Antibody Fv variants against a bacterial RelE/ParE family toxin

The target was a RelE/ParE family toxin from a bacterial type II toxin-antitoxin system: MLRWLDAALADLRAIKKYIAEENPDAARRVIASIRSETNILLNQSTIGRVGRIADTRELVMSQYPYIVAYRELNGEVQILAVVHTSRRWPEQLAKTKK

The starting Fv had these heavy (HC) and light (LC) chains, each numbered sequentially: VH: QVQLKQSGPGLVQPSQSLSITCTVSGFSKRSGIRHWVRQSPGKGLEWLGVIFRDGATVYNTPFTSRLSINKDNSKSQVFFKMNSLQSNDTAIYYCARYSSPYTAALGYWGQGTLVTVSA VL: DILLTQSPVILSVSPGERVSFSCRASQSVFQRLHWYQQRTNGSPRLLIKYASNLVDGIPSRFSGSGSGTDFTLSINSVESEDIADYYCQQVLYPPITFGAGTKLELK

Folding the sequences together gives this model.
Amino acid sequence: MLRWLDAALADLRAIKKYIAEENPDAARRVIASIRSETNILLNQSTIGRVGRIADTRELVMSQYPYIVAYRELNGEVQILAVVHTSRRWPEQLAKTKK
Amino acid sequence: QVQLKQSGPGLVQPSQSLSITCTVSGFSKRSGIRHWVRQSPGKGLEWLGVIFRDGATVYNTPFTSRLSINKDNSKSQVFFKMNSLQSNDTAIYYCARYSSPYTAALGYWGQGTLVTVSA
Amino acid sequence: DILLTQSPVILSVSPGERVSFSCRASQSVFQRLHWYQQRTNGSPRLLIKYASNLVDGIPSRFSGSGSGTDFTLSINSVESEDIADYYCQQVLYPPITFGAGTKLELK
């Protein structure tokens, strides 16, 4: 099972809004690409590299400058953040529930 | 057609501050992400930092204590300031911008500002 | 930090020859590698994005290949206007880093 946490959904909305200001069709394609590539985690949750934050992994998007931070917790893959390749990486994923 | 134009001084005294303004023209008023890169004989091309559309910045670690990148809310301008210059800061300083909001490829570059720090 | 090592330092070739530029990363950068040309007194010019994607307006004699740690830029038939320095750049995550460059010269 794969679940997008609220903060990761907010990241997607911010990315979509930013791109759509110049190119609405590209915004849709980028968001669709991120979601599609992330679905690999349903079957291969260890495919991402070990993350910069403890107990997390990172899936590098093949076509666009984003990295998806995720973890596996209680048999569920949780998407924690979508981070632009040049942005400061979060020191902690405050979006994470106890 | 997008153009990046840089202004700022060429000669700087040791321990002084460097200020360069990068102005975008000929395109969207939505000045977006702006990277700063310098080029010197000793270290080649060296990434200094970036400012995003929302004002967030990321600086290369050696420069975090003396580098400040800001933008004008009236748009089209990004300001680069670096304090405490020494002779090894002599370089050509570039501003650069992504080709599109969905790539991380620097398709637009300023003309460069040669900065010489006197001995 | 991700180190990019370019080789050779200098390539000397005759017009019409094929040349290849090497860039090796200290860790995998996937396809997150770009190539730039810089002519004397000019600013860097983007040639190839994401290892292999030719930028619009760049002559088709340029091509890029590779993924992970080992990348190649090629010019099928060198022309005199191709005399320049060539740099690779990784964009996986900050600090963004460049290779030291390879100089292409005619001889």

All structures and outcomes here were predicted by a model, and none was tested experimentally.

The first design, HC Y102->S, was expected to be a far weaker binder than the start. This CDR-H3 tyrosine had rested against target I19, A26, V30 and Y64, a largely hydrophobic patch that serine is probably too small and polar to cover. The variant could not be placed reliably, and the starting Fv remained the working design.

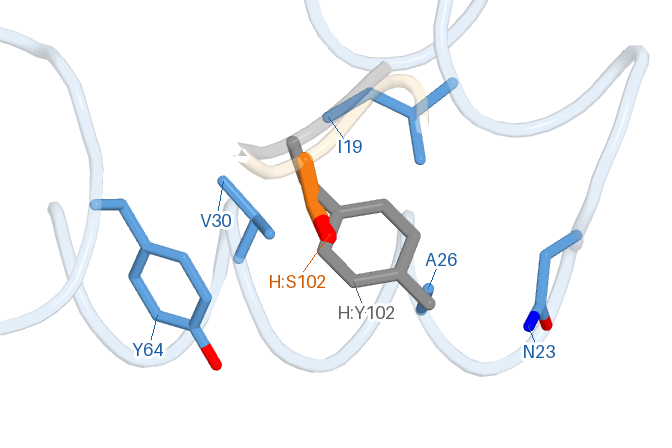
HC Y102->S, with the old side chain in gray, the new one in orange, and target I19, N23, A26, V30 and Y64 in blue. These views use one predicted model apiece and draw its polar contacts as dashes; the text counts only contacts that most of the models share.

LC L92->D, in CDR-L3, was computed to be unfavorable and was dropped. Leucine had made a nonpolar contact with target V60, where a carboxylate would plausibly pay a price for shedding water. The new complex was too uncertain to show where the aspartate went.

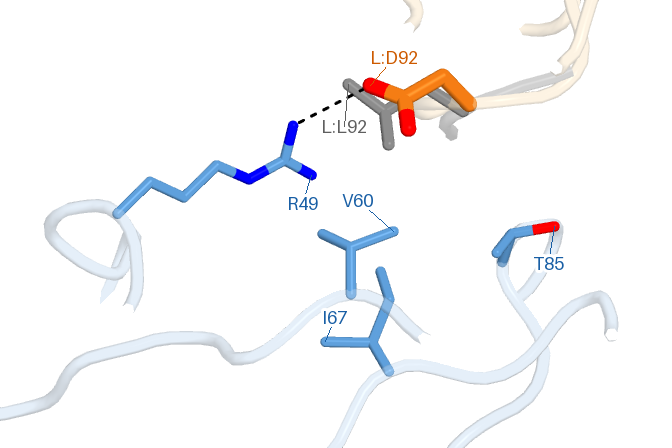
LC L92->D beside target R49, V60, I67 and T85.

With HC F52->L + LC F30->M, the Fv was far less likely to bind, by the model. The CDR-H2 phenylalanine had lain against target H84, S86 and R87, and the CDR-L1 one against target R49 and V60. Flat rings may suit these histidine and arginine surfaces, but no dependable structure emerged, and neither swap could be blamed alone.

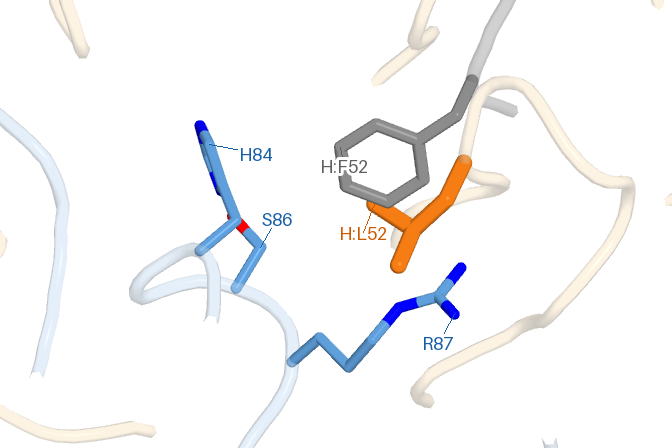
HC F52->L beside target H84, S86 and R87.

HC P101->L, in CDR-H3, was expected to give a stronger binder and became the working design. Proline had touched target Y18, I19 and E22. Leucine kept Y18 and E22 and added a hydrogen bond from its backbone to E22. Proline has no amide hydrogen to donate, so the gain may have owed as much to the backbone as to the side chain.

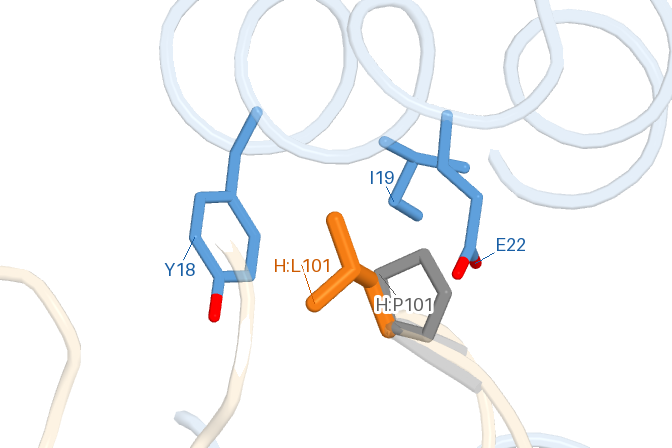
HC P101->L beside target Y18, I19 and E22.

LC F30->V made binding less likely, by the model, and was set aside. Valine still reached target V60 but not R49, and nearby LC R32 lost contacts with target P65, Y66 and T85. The larger ring seemed both to span the surface and to help seat its loop.

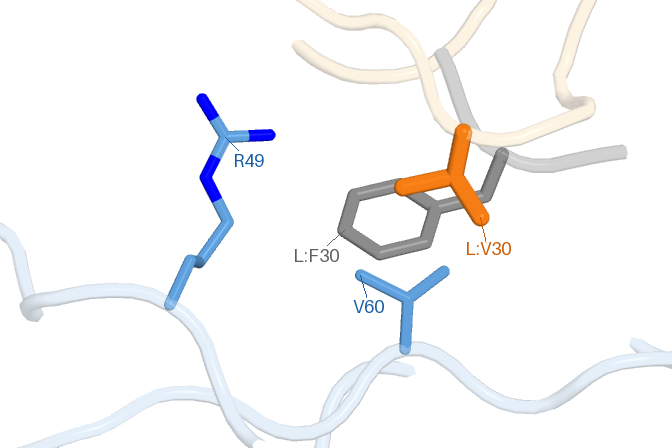
LC F30->V beside target R49 and V60.

HC F27->R, in CDR-H1, was computed to be neutral and was not kept. Phenylalanine had only grazed target E22, and arginine formed no lasting contact despite its complementary charge.

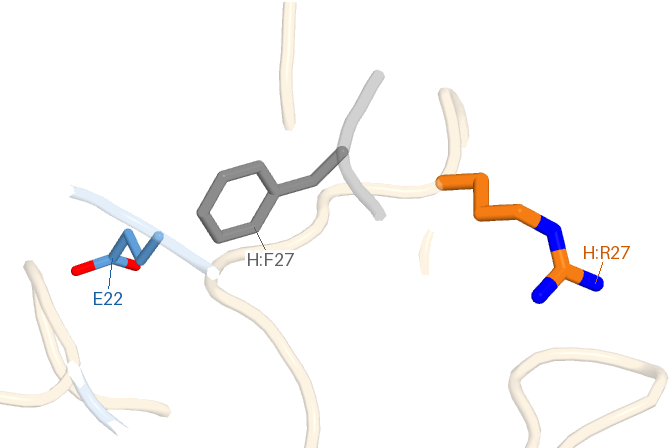
HC F27->R near target E22.

LC R32->P, in CDR-L1, left predicted binding about the same and was not adopted. Arginine had touched target V60 and P65 and hydrogen-bonded to T85 and the backbone of M61, Y64 and Y66. Proline kept only V60. Elsewhere, LC Q31 gained target S62, while HC Y98 lost target H84 and LC L92 its backbone bond to target T85. The arginine's network apparently brought little net benefit, perhaps because burying its charge was costly.

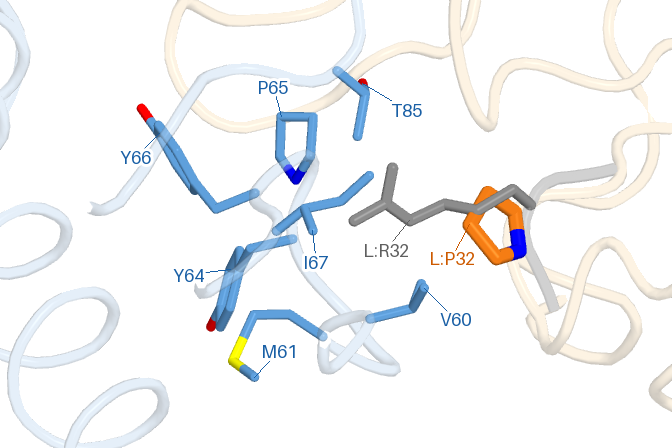
LC R32->P among target V60, M61, Y64, P65, Y66 and T85.

A weaker binder was expected from LC P94->A, in CDR-L3, and it was discarded. Proline's contact with target S86 gave way to a bond between the alanine and target T85 backbones, while LC L92 lost its own backbone bond to T85. The exchange probably did not repay the loss of proline's packing and rigidity.

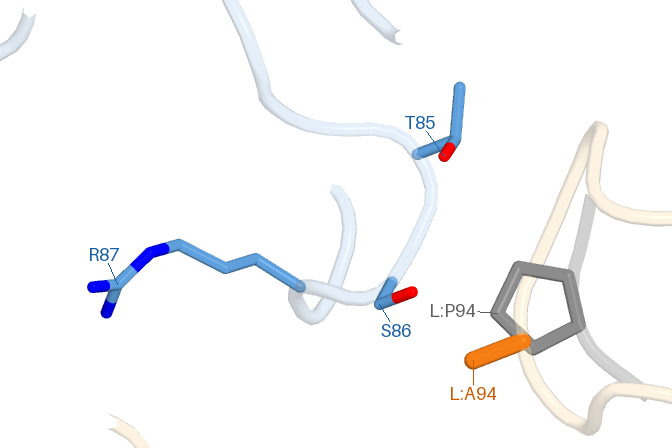
LC P94->A beside target T85, S86 and R87.

HC A56->P, in CDR-H2, was about as likely to bind as the working design, by the model, and did not replace it. Both residues merely brushed target R87, and a new contact between HC D54 and target Y18 made no evident difference.

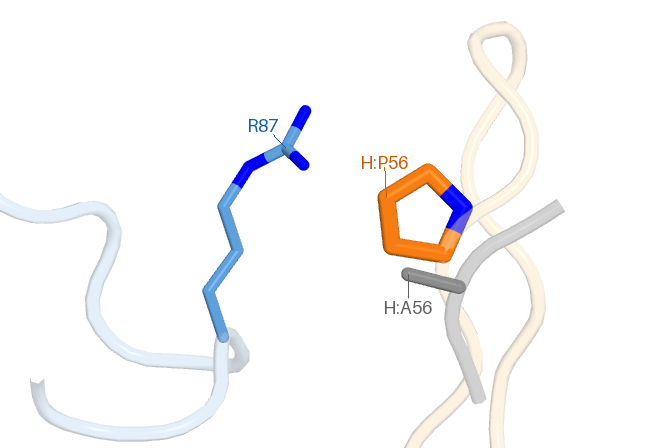
HC A56->P near target R87.

HC F52->Y + HC A104->I was computed to be highly unfavorable and was rejected. It added a hydroxyl to the ring lying against target H84, S86 and R87, and enlarged the CDR-H3 alanine facing target P65. Either site might have become crowded, but the model found no reliable arrangement to inspect.

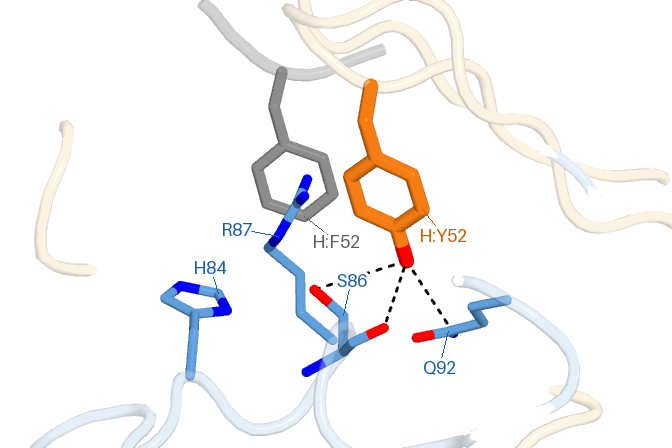
HC F52->Y beside target H84, S86, R87 and Q92.

HC V58->T + LC R32->Q was expected to be a far stronger binder and became the working design. In CDR-H2, valine's packing against target R87 became light threonine contacts with S86, R87 and R88. Glutamine kept target V60 and the bonds to the M61 and Y64 backbone, giving up P65, Y66 and T85, while LC Q31 gained target S62. A neutral donor may suit this arginine-rich surface better than a cation, although the swaps' separate contributions were unknown.

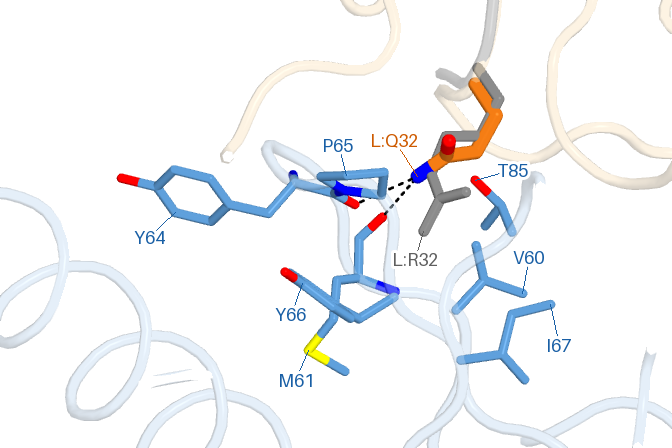
LC R32->Q among target V60, M61, Y64, P65, Y66 and T85.

LC Q31->K brought no appreciable change in predicted binding and was left out. Either CDR-L1 side chain lay against target S62. Elsewhere, LC Y93 gained contact with target R49, and HC R97 lost its salt bridge to target E22.

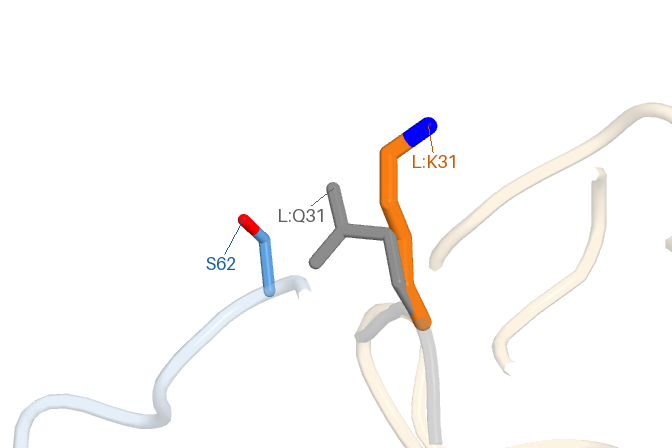
LC Q31->K beside target S62.

Binding was far less likely, by the model, with HC A104->L + LC Y50->K, and the pair was dropped. Leucine reached target H84 as well as P65. In CDR-L2, lysine replaced tyrosine's packing against target Q63 and Y64 with a bond to the Q63 backbone. The HC R97 salt bridge and the CDR-L1 contacts with target R49 and S62 vanished as others appeared, suggesting that one or both swaps had shifted the fit.

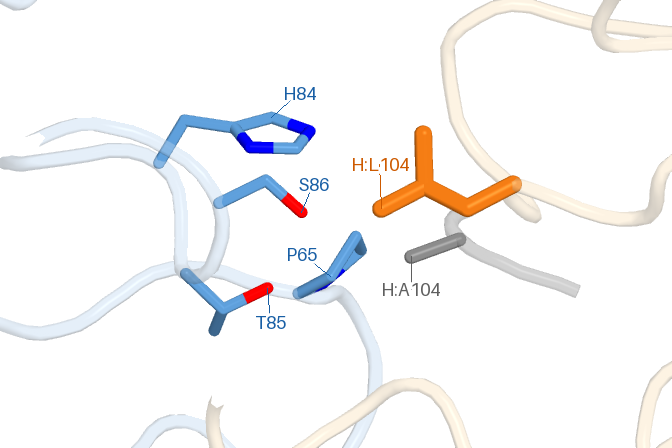
HC A104->L beside target P65, H84, T85 and S86.

HC R53->H, in CDR-H2, was computed to be favorable and joined the working design. Histidine stayed against target Y18 but gave up the salt bridge to E21. Meanwhile HC I33 met target Y18, HC F52 regained target H84, and HC T58 bonded to the backbone of target S86. The compact ring may have let its neighbors settle closer, outweighing the lost ion pair.

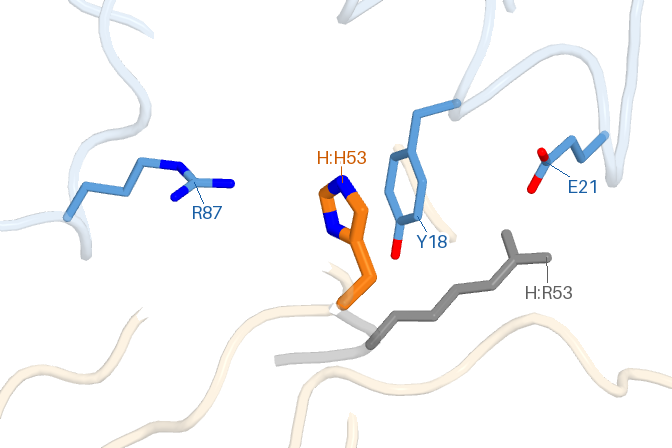
HC R53->H beside target Y18, E21 and R87.

HC A104->I + LC L92->I was expected to be a much weaker binder and was not retained. The isoleucines preserved the respective contacts with target P65 and V60, LC I92 added target T85, and LC Y93 traded target R52 for a hydrogen bond to R49. These contacts did not explain so large a loss.

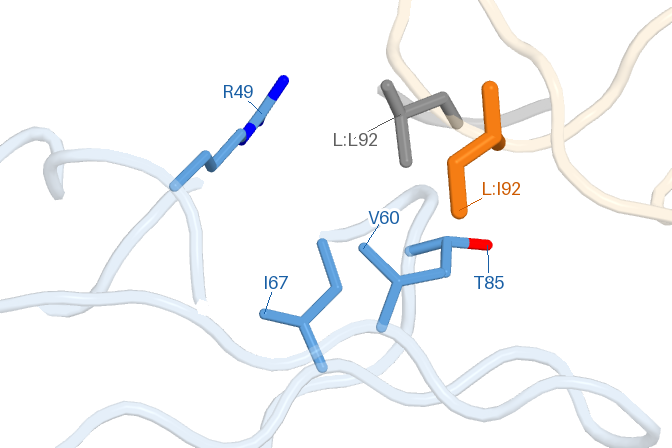
LC L92->I beside target R49, V60, I67 and T85.

HC S28->D, in CDR-H1, was computed to make little difference, so the working design stood. Serine had skimmed target E22, whereas aspartate had no stable partner. New contacts from LC Y93 to target E58 and I67 brought no evident benefit.

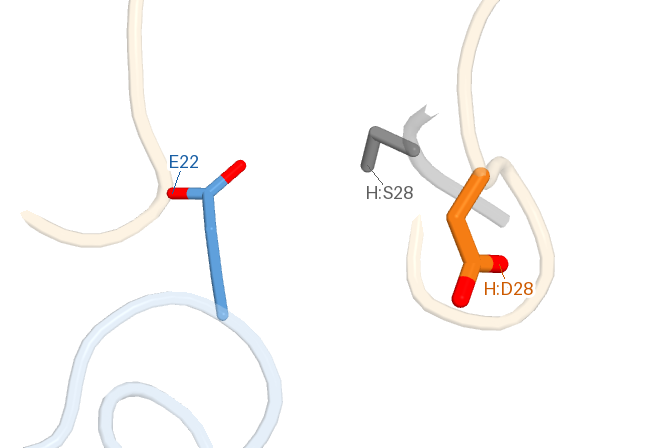
HC S28->D near target E22.

HC F52->G + LC L92->D was far less likely to bind, by the model, and was discarded. Aspartate exchanged leucine's contact with target V60 for a salt bridge to R49. Glycine abandoned target H84, S86 and R87, and HC D54 lost its salt bridge to R87. The new ion pair apparently could not offset the combined losses.

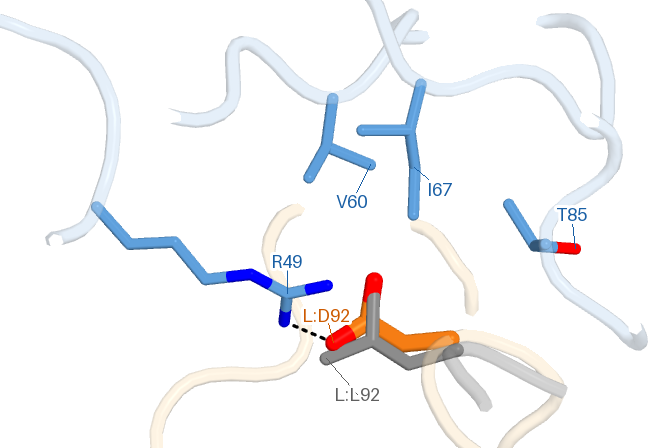
LC L92->D beside target R49, V60, I67 and T85.

HC V50->L + LC L92->H was computed to be strongly unfavorable and was rejected. In CDR-H2, leucine, like valine, scarcely reached target S86. Histidine kept target V60 and hydrogen-bonded to R49, but HC I33, HC T58 and LC Q31 lost their contacts with target Y18, R88 and S62, respectively. Either swap may have disturbed the wider fit.

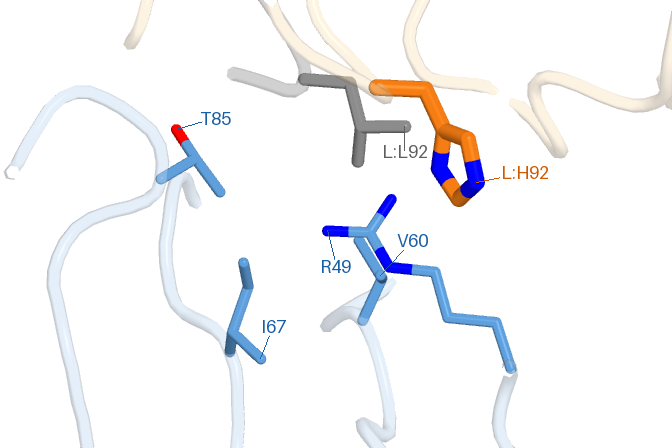
LC L92->H beside target R49, V60, I67 and T85.

The best design overall, expected to be a far stronger binder than the start, carried HC R53->H + HC V58->T + HC P101->L + LC R32->Q: VH: QVQLKQSGPGLVQPSQSLSITCTVSGFSKRSGIRHWVRQSPGKGLEWLGVIFHDGATTYNTPFTSRLSINKDNSKSQVFFKMNSLQSNDTAIYYCARYSSLYTAALGYWGQGTLVTVSA VL: DILLTQSPVILSVSPGERVSFSCRASQSVFQQLHWYQQRTNGSPRLLIKYASNLVDGIPSRFSGSGSGTDFTLSINSVESEDIADYYCQQVLYPPITFGAGTKLELK

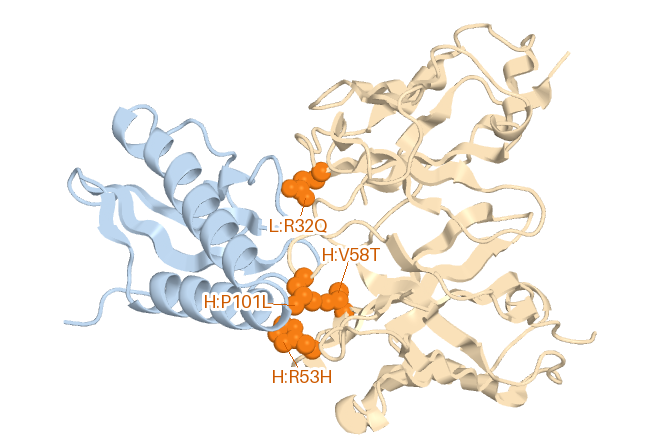
The final complex, with the target in pale blue, the binder in pale orange, and side chains that differ from the start as orange spheres.

The predictions favored aromatic side chains at the core of the interface: HC Y102 over target I19, A26, V30 and Y64, LC F30 across target R49 and V60, and probably HC F52 against target H84, S86 and R87, though it was only changed in pairs. They also favored leucine at LC 92 beside target V60 and proline at LC 94 beside target S86. Along the target helix bearing Y18 and E22, they preferred histidine to arginine at HC 53, and leucine, with its free backbone amide, to proline at HC 101. Neutral hydrogen-bonding side chains at HC 58 and LC 32, both engaging the target backbone, were favored together.

The model disfavored shrinking the core aromatics or placing aspartate at LC 92. Every design that enlarged HC A104 also fared badly, as did the one that replaced LC Y50, although each carried a second swap. Charges added at the fringe gained nothing, and an extra salt bridge or hydrogen bond was by itself a poor guide to predicted binding.